Fitting a nanobody to an Mrr-like domain

A tryptophan sits on a helix of the target, with a tyrosine and several arginines for neighbours and an acidic loop nearby. The target is a restriction system protein from Bacillota containing an Mrr-like N-terminal domain, and the binder is a 120-residue nanobody. All structures and changes in binding described here are computed, not measured.

Target sequence: MKKMYFPSNGMLEEAVIKSLELLGGTATTKQINQKVIEVLELPDEVVQLEDESGLGTKLNYRLRWARTNLKSKGKIKNVSKGTWCLS

Starting nanobody: QLQLVESGGGLVQAGGSMRLSCAASGTISSADVGWHRQAPGKQRELVARIYKTVPYYDDSVKGRFTISRDNTKNTVYLQMNSLKVEDTAVYYCAAMLTLDDDYDDDNAYWGQGTQVTVSS

Computed backbone of the complex, before any changes:
Amino acid sequence: MKKMYFPSNGMLEEAVIKSLELLGGTATTKQINQKVIEVLELPDEVVQLEDESGLGTKLNYRLRWARTNLKSKGKIKNVSKGTWCLS
Amino acid sequence: QLQLVESGGGLVQAGGSMRLSCAASGTISSADVGWHRQAPGKQRELVARIYKTVPYYDDSVKGRFTISRDNTKNTVYLQMNSLKVEDTAVYYCAAMLTLDDDYDDDNAYWGQGTQVTVSS
């Protein structure tokens, strides 16, 4: 039986950067989150995990923090509400 | 503007315990509050967070660390037990006041950090 893995914070941050690159340098939160699933080849079992707080999927919650961390490092920025670009 | 102040860090021997506090200048009862850490030369990583009464822990600290909140004091705590040398880092408190994915620039507030050093 294959052990279920959830990506590390570093893997999620790298995947956000790669996703933005593949999306042309600018994308919405929804576009980024979907592209990360493709980039990391995440199985449905990982994508469907619920966050323990009940506020949606664990993946989307963790990606929110990944984007926040990247922004604090100056790697990405908002160009408008809900839209992100590479710095 | 929300301000976060960490305290409680210092030097501790491996196997020991330490409690960090994150005091907020305003109401954080509906905030997602987390502890992050950054060891020298490494990326900042999430250690634990709490939203309302529901905690989350990174696998590296499960069973050893406990996050809690006291909304009457606008304070979040990180109880760290069975400390290891690899827990050595600057620990940052961070709060996110809204969980709407469309909000971005002013949602996250960071403290100044408190050093935790675990000696063998």
């Amino acid at each position: 039986m294959k052990k279920m893995y959830f990506p590390s914070n570093g893997m999620l941050e790298e995947a956000v950067i790669k996703s933005l690159e593949l999306l042309g340098g600018t994308a919405t939160t929804k576009q980024i989150n979907q592209k990360v699933i493709e980039v990391l080849e995440l199985p449905d079992e990982v994508v469907q995990l619920e966050d323990e707080s009940g506020l949606g999927t664990k993946l989307n919650y963790r990606l929110r923090w990944a984007r926040t961390n990247l922004k604090s490092k100056g790697k990405i920025k908002n160009v408008s509400k809900g839209t992100w670009c590479l710095s | 503007q929300l301000q976060l102040v960490e305290s409680g860090g210092g030097l501790v021997q491996a196997g020991g315990s330490m409690r960090l506090s994150c005091a907020a200048s305003g109401t954080i009862s509906s905030a997602d509050v987390g502890w992050h850490r950054q060891a020298p030369g490494k990326q900042r990583e999430l250690v634990a967070r709490i939203y309302k009464t529901v905690p989350y822990y990174d696998d590296s600290v499960k069973g050893r660390f406990t996050i809690s909140r006291d909304n009457t004091k606008n304070t979040v705590y990180l109880q760290m037990n069975s400390l290891k040398v690899e827990d050595t880092a600057v620990y940052y408190c961070a709060a996110m006041l809204t969980l709407d994915d469309d909000y971005d620039d002013d949602n996250a507030y960071w403290g100044q950090g408190t050093q935790v050093t675990v000696s063998s």

That tryptophan is the target's W65. Numbering runs sequentially along each chain, without an antibody scheme. Each variant is made from the running best, initially the starting nanobody, which the model cannot place reliably on the target.

According to the structural model, replacing D to Y at position 32, D to Y at 105 and A to Q at 108 decreases binding. Two acids in the binding loops CDR1 and CDR3 become aromatic, but with no dependable pose, contacts cannot explain the loss.

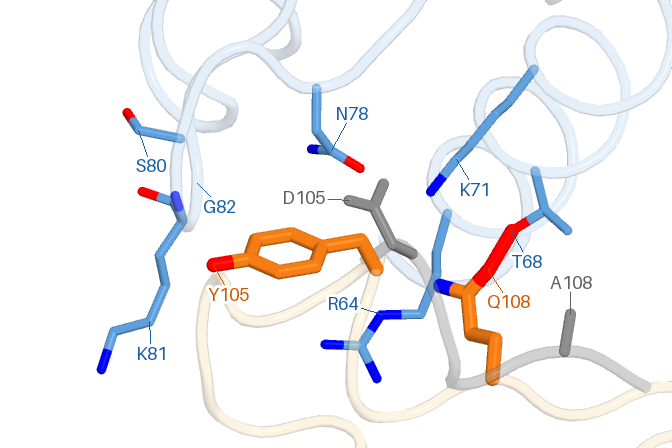
D to Y at 105 and A to Q at 108 near target R64, T68 and K71, with old side chains gray, new ones orange and target residues blue. Only one of the repeated predictions is pictured each time, with dashes for its possible hydrogen bonds; some don't hold up in repeat predictions, and the text doesn't count them.

With Y to F at position 56 and T to N at 98, the nanobody is predicted to bind about as before. CDR2 loses a hydroxyl, CDR3 trades one small polar group for another, and the placement stays uncertain.

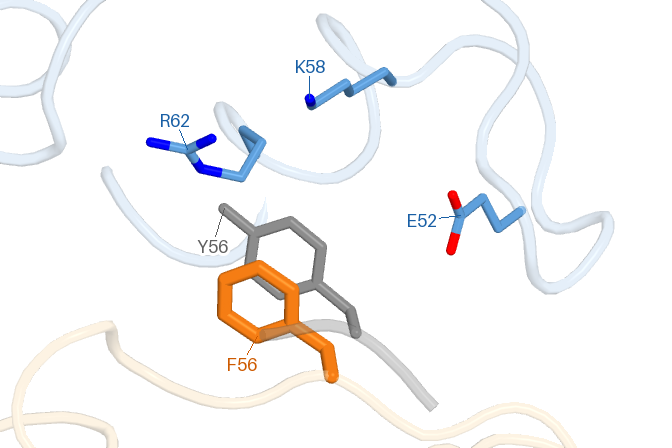
Y to F at 56, with target E52, K58 and R62.

For Y to F at position 103 and D to S at 105, the computed result is rough parity with the running best. Removing a hydroxyl and a charge from CDR3 does not settle the pose.

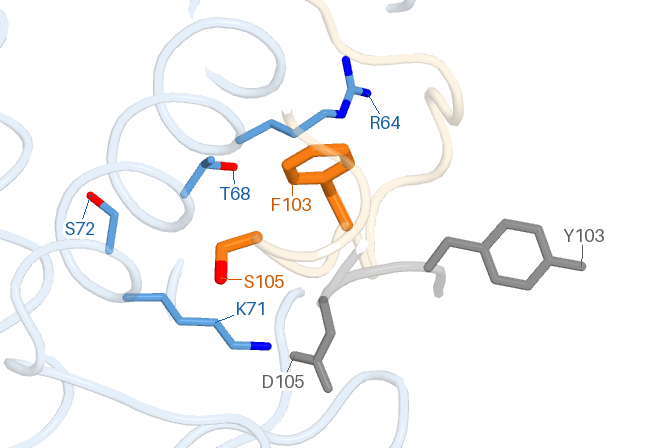
Y to F at 103 and D to S at 105 near target R64, T68 and K71, with the old binder laid onto the new pose.

The variant bearing T to Q at position 98, D to Q at 100 and D to L at 104 performs like the running best in the model. CDR3 sheds two negative charges and still finds no definite site.

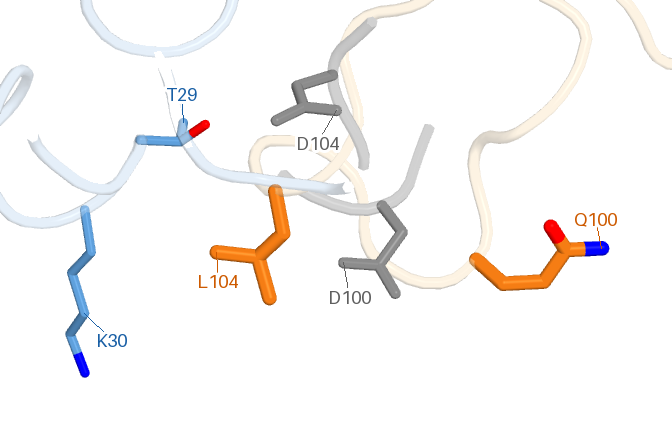
D to Q at 100 and D to L at 104 near target T29 and K30, with the old binder laid onto the new pose.

M to F at position 96 with L to Y at 99 is predicted to be about neutral. These larger CDR3 rings leave the pose unresolved, and the starting design remains the running best.

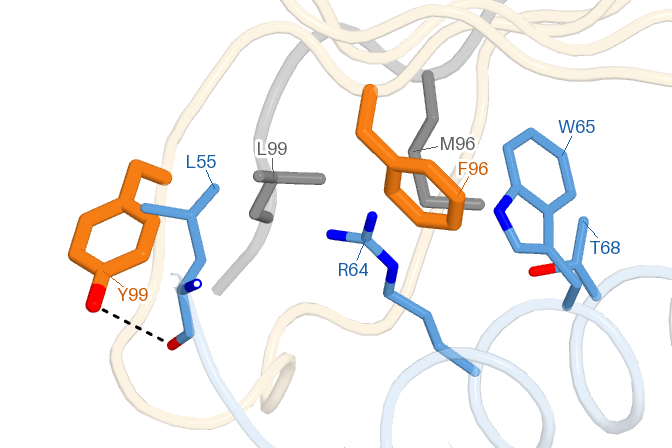
M to F at 96 and L to Y at 99, with target L55, R64, W65 and T68.

In the model, R to W at position 49, T to E at 98 and D to R at 101 together increase binding greatly. A reliable pose appears, with W49 of CDR2 lying against the target's N9, Y61, R62 and W65. A broad, uncharged ring plausibly suits these aromatics better than an arginine, which would also bring positive charge near the target's R62. The binder's E98 and R101 make no lasting contact, so W49 is the likeliest contributor, though it is not tested alone. All three replacements carry forward.

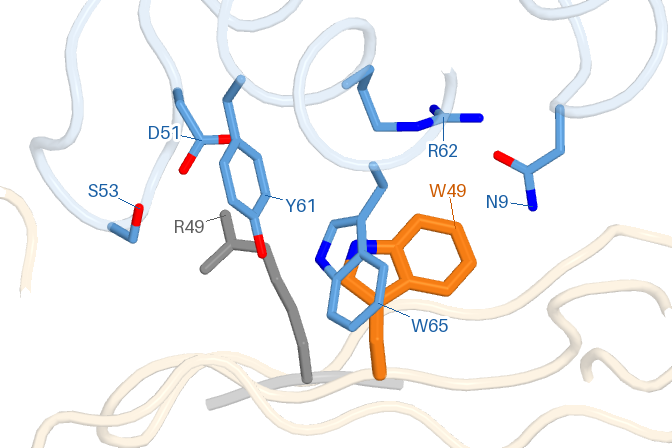
R to W at 49, with target N9, Y61, R62 and W65.

W to F at position 49 and D to N at 106 are expected to make the nanobody bind far worse. The smaller ring keeps only its contact with the target's W65, while binder residue 106 goes from grazing K71 to resting against W84. The binder also loses hydrogen bonds to the target's Y61 and N9, though it gains one to R62. Phenylalanine may be too small to span the patch.

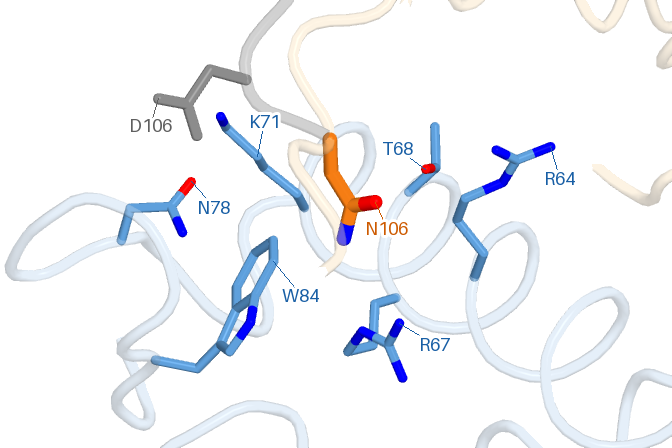
D to N at 106, with target T68, K71 and W84.

For D to E at position 104, predicted binding is about level with the running best. The binder's D104 lies against the target's K81 and hydrogen-bonds to the G82 backbone, whereas the longer glutamate only brushes K81 and W84. Those aspartate contacts seem dispensable, but with no gain, D104 stays.

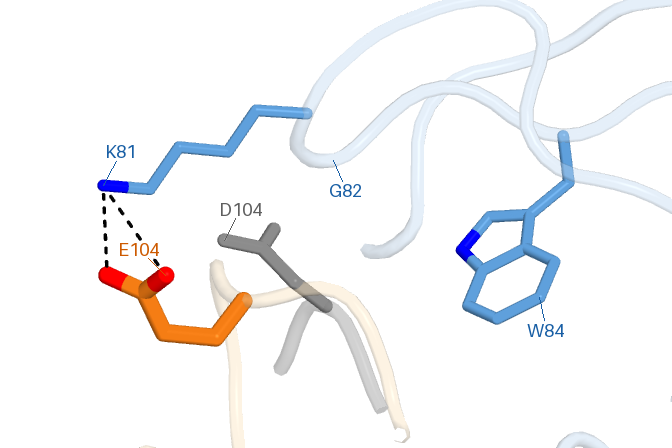
D to E at 104, with target K81, G82 and W84.

The variant bearing W to R at position 49, M to A at 96 and E to T at 98 falls far below the running best in the model. It gives up the tryptophan and the methionine that lay against the target's R64, W65 and T68, and the pose becomes uncertain again. Either loss of nonpolar surface could be responsible.

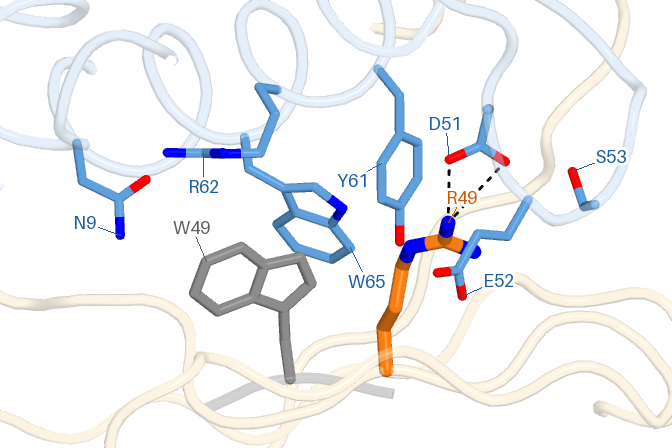
W to R at 49, with target D51, Y61, R62 and W65.

Y to D at both positions 56 and 103 gives a better predicted binder, and both replacements are kept. The binder's Y56 touched the target's Y61 and hydrogen-bonded to D51. Its successor forms a salt bridge with the target's K58, which may outweigh sitting near the like-charged D51. Binder residue 103 loses only faint contacts with T29, R67 and W84, and framework R44 gains a hydrogen bond to the target's S72.

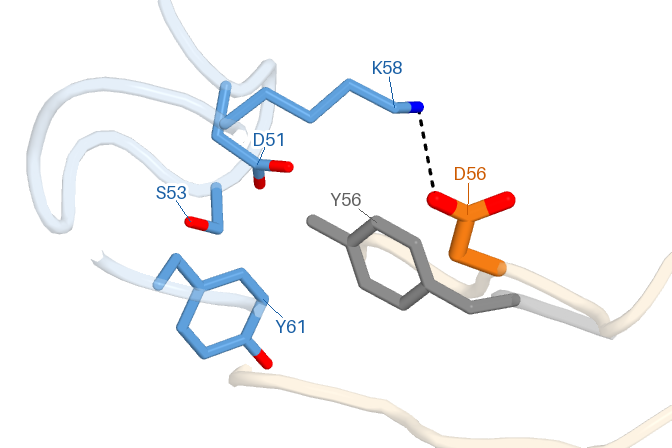
Y to D at 56, with target D51, K58 and Y61.

According to the model, V to L at position 33 with D to Q at 58 sharply decreases binding. Either side chain at 33 only skims the target's W65, residue 58 loses a slight touch on N9, and the binder's V54 comes away from the target's S53. These small changes do not readily explain so large a drop.

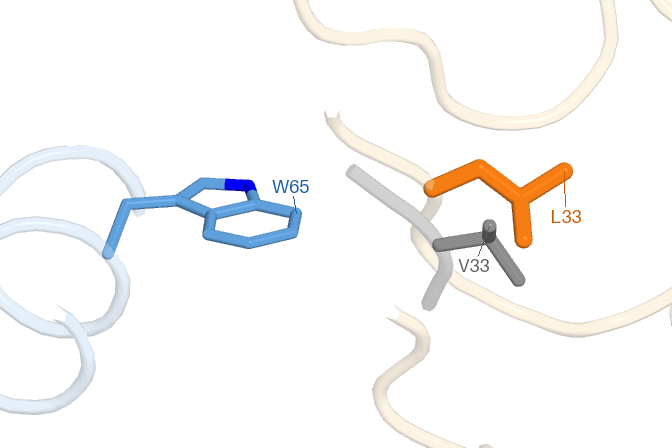
V to L at 33, with target W65.

G to I at position 34, D to F at 58 and A to I at 94 make for far worse predicted binding. The binder's tiny G34 grazed the target's W65 and A94 sat against it, and now no trustworthy pose remains. Branched isoleucines may fill the space that the ring needs.

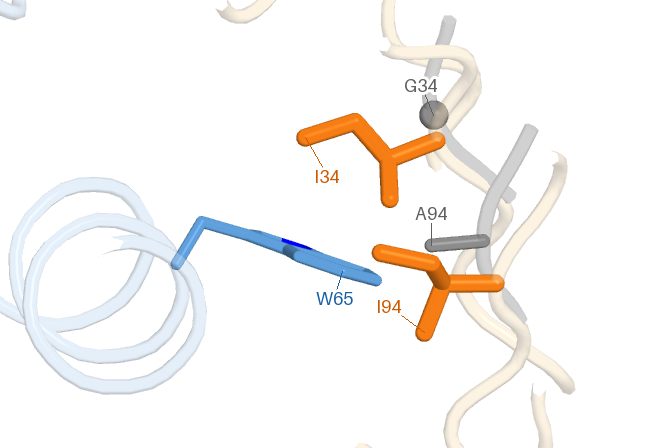
G to I at 34 and A to I at 94, with target W65.

For W to R at position 49, D to S at 104 and D to G at 106, the computed result is a large loss. R49 pairs with the target's D51 and hydrogen-bonds to Y61, but leaves N9, R62 and W65. S104 settles against the target's R64, while G106 forfeits a salt bridge to K71. New salt bridges elsewhere apparently cannot compensate.

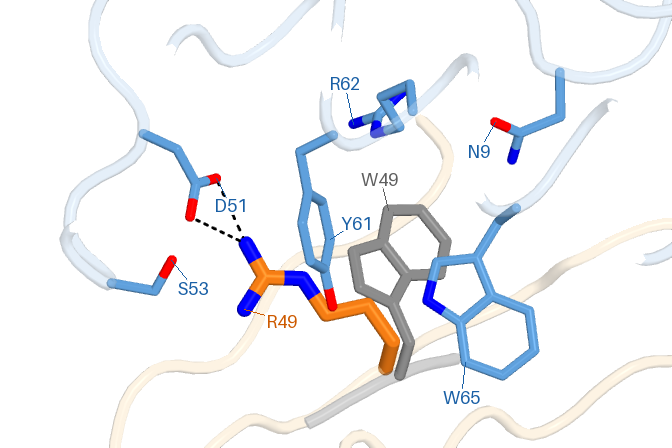
W to R at 49, with target N9, D51, Y61 and W65.

The variant bearing L to V at position 99 outperforms the running best in the model and takes its place. Valine touches the target's L55 and R64 just as leucine did, but its neighbours change. The binder's R101 gains a salt bridge to E50 and contact with G56, and its D102 forms a backbone-to-backbone hydrogen bond with L55, although its M96 leaves T68. The shorter side chain may let CDR3 settle closer to the target's loop.

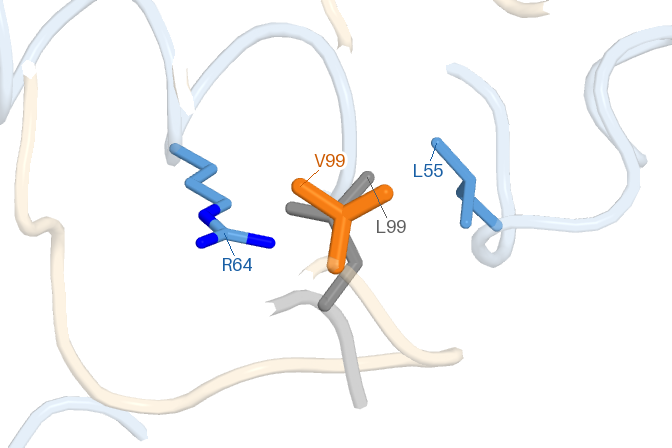
L to V at 99, with target L55 and R64.

W to R at position 49 with M to L at 96 yields a much weaker predicted binder. Leucine preserves the methionine's contacts with the target's R64 and W65, so suspicion falls on R49, which again trades broad packing for a salt bridge to D51. The binder's D56 also switches partners from K58 to R62.

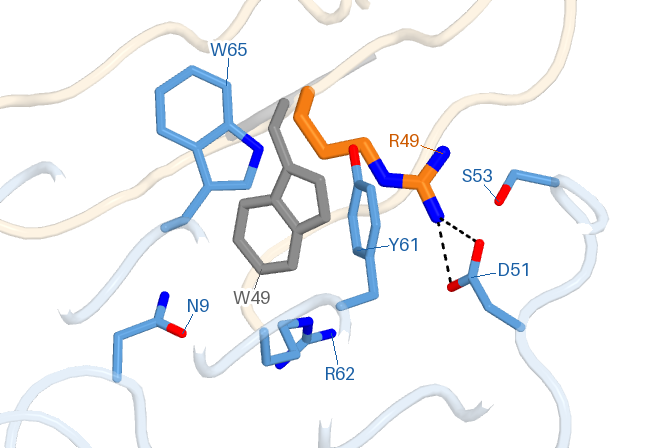
W to R at 49, with target D51, Y61, R62 and W65.

In the structural model, V to K at position 99 and R to K at 101 greatly decrease binding. K99 only grazes the target's R64, and K101 only L55. The backbone bond to the target's L55 disappears, as do salt bridges to E50, K58 and K71. A positive charge probably fits poorly between a leucine and an arginine, and lysine at 101 may lack arginine's reach.

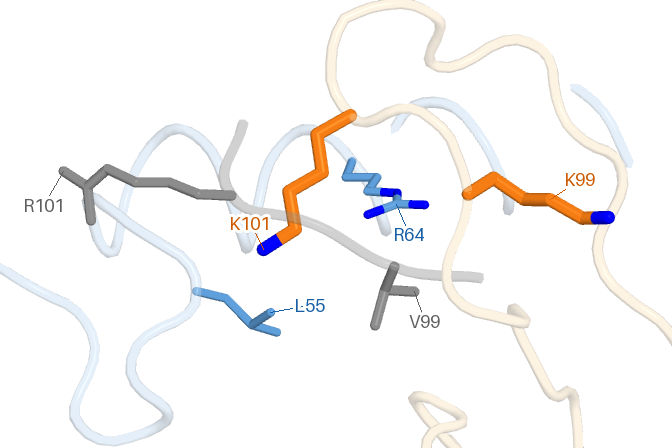
V to K at 99 and R to K at 101 near target L55 and R64, with the old binder laid onto the new pose.

Y to L at position 51 is predicted to make the nanobody bind far worse. Leucine keeps this CDR2 position's contacts with the target's S53 and L55 and adds Y61, yet hydrogen bonds from binder D32 to Y61 and from binder R44 to S72 vanish. The tyrosine may help position the wider interface, since its own contacts do not explain the loss.

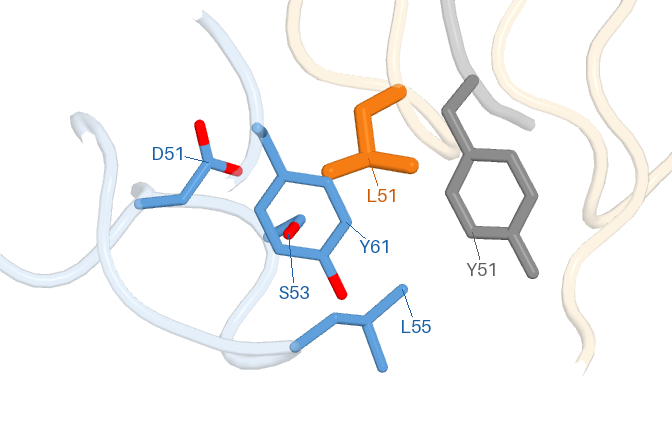
Y to L at 51, with target S53, L55 and Y61.

The best design overall carries W49, D56, E98, V99, R101 and D103 as its replacements. It has a confidently modelled interface and is predicted to bind far better than the start.

Final nanobody: QLQLVESGGGLVQAGGSMRLSCAASGTISSADVGWHRQAPGKQRELVAWIYKTVPDYDDSVKGRFTISRDNTKNTVYLQMNSLKVEDTAVYYCAAMLEVDRDDDDDNAYWGQGTQVTVSS

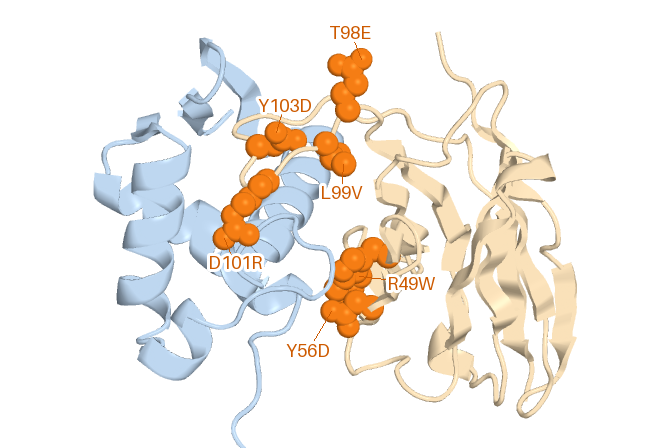
The final complex, with the target pale blue, the binder pale orange and side chains that differ from the start as orange spheres.

The predictions favor a binder that surrounds the target's W65 without crowding it. That means tryptophan at binder position 49, a nonpolar side chain such as methionine at 96, and small residues at 34 and 94, with D32 hydrogen-bonding to the target's Y61 and W65. Beside the target's L55, they favor tyrosine at 51 and a compact valine at 99.

Around this core, the favored design matches charges: binder D56 with target K58, R101 with E50, D103 with R64 in the final pose, and D106 with K71. Position 104 tolerates either acid. The predictions argue against leucine at 51 and, less directly because these came in combinations, against arginine or phenylalanine at 49, bulk at 34 and 94, and lysine at 99 and 101. Salt bridges appear to support the packing around the target's W65, but in these models they do not replace it.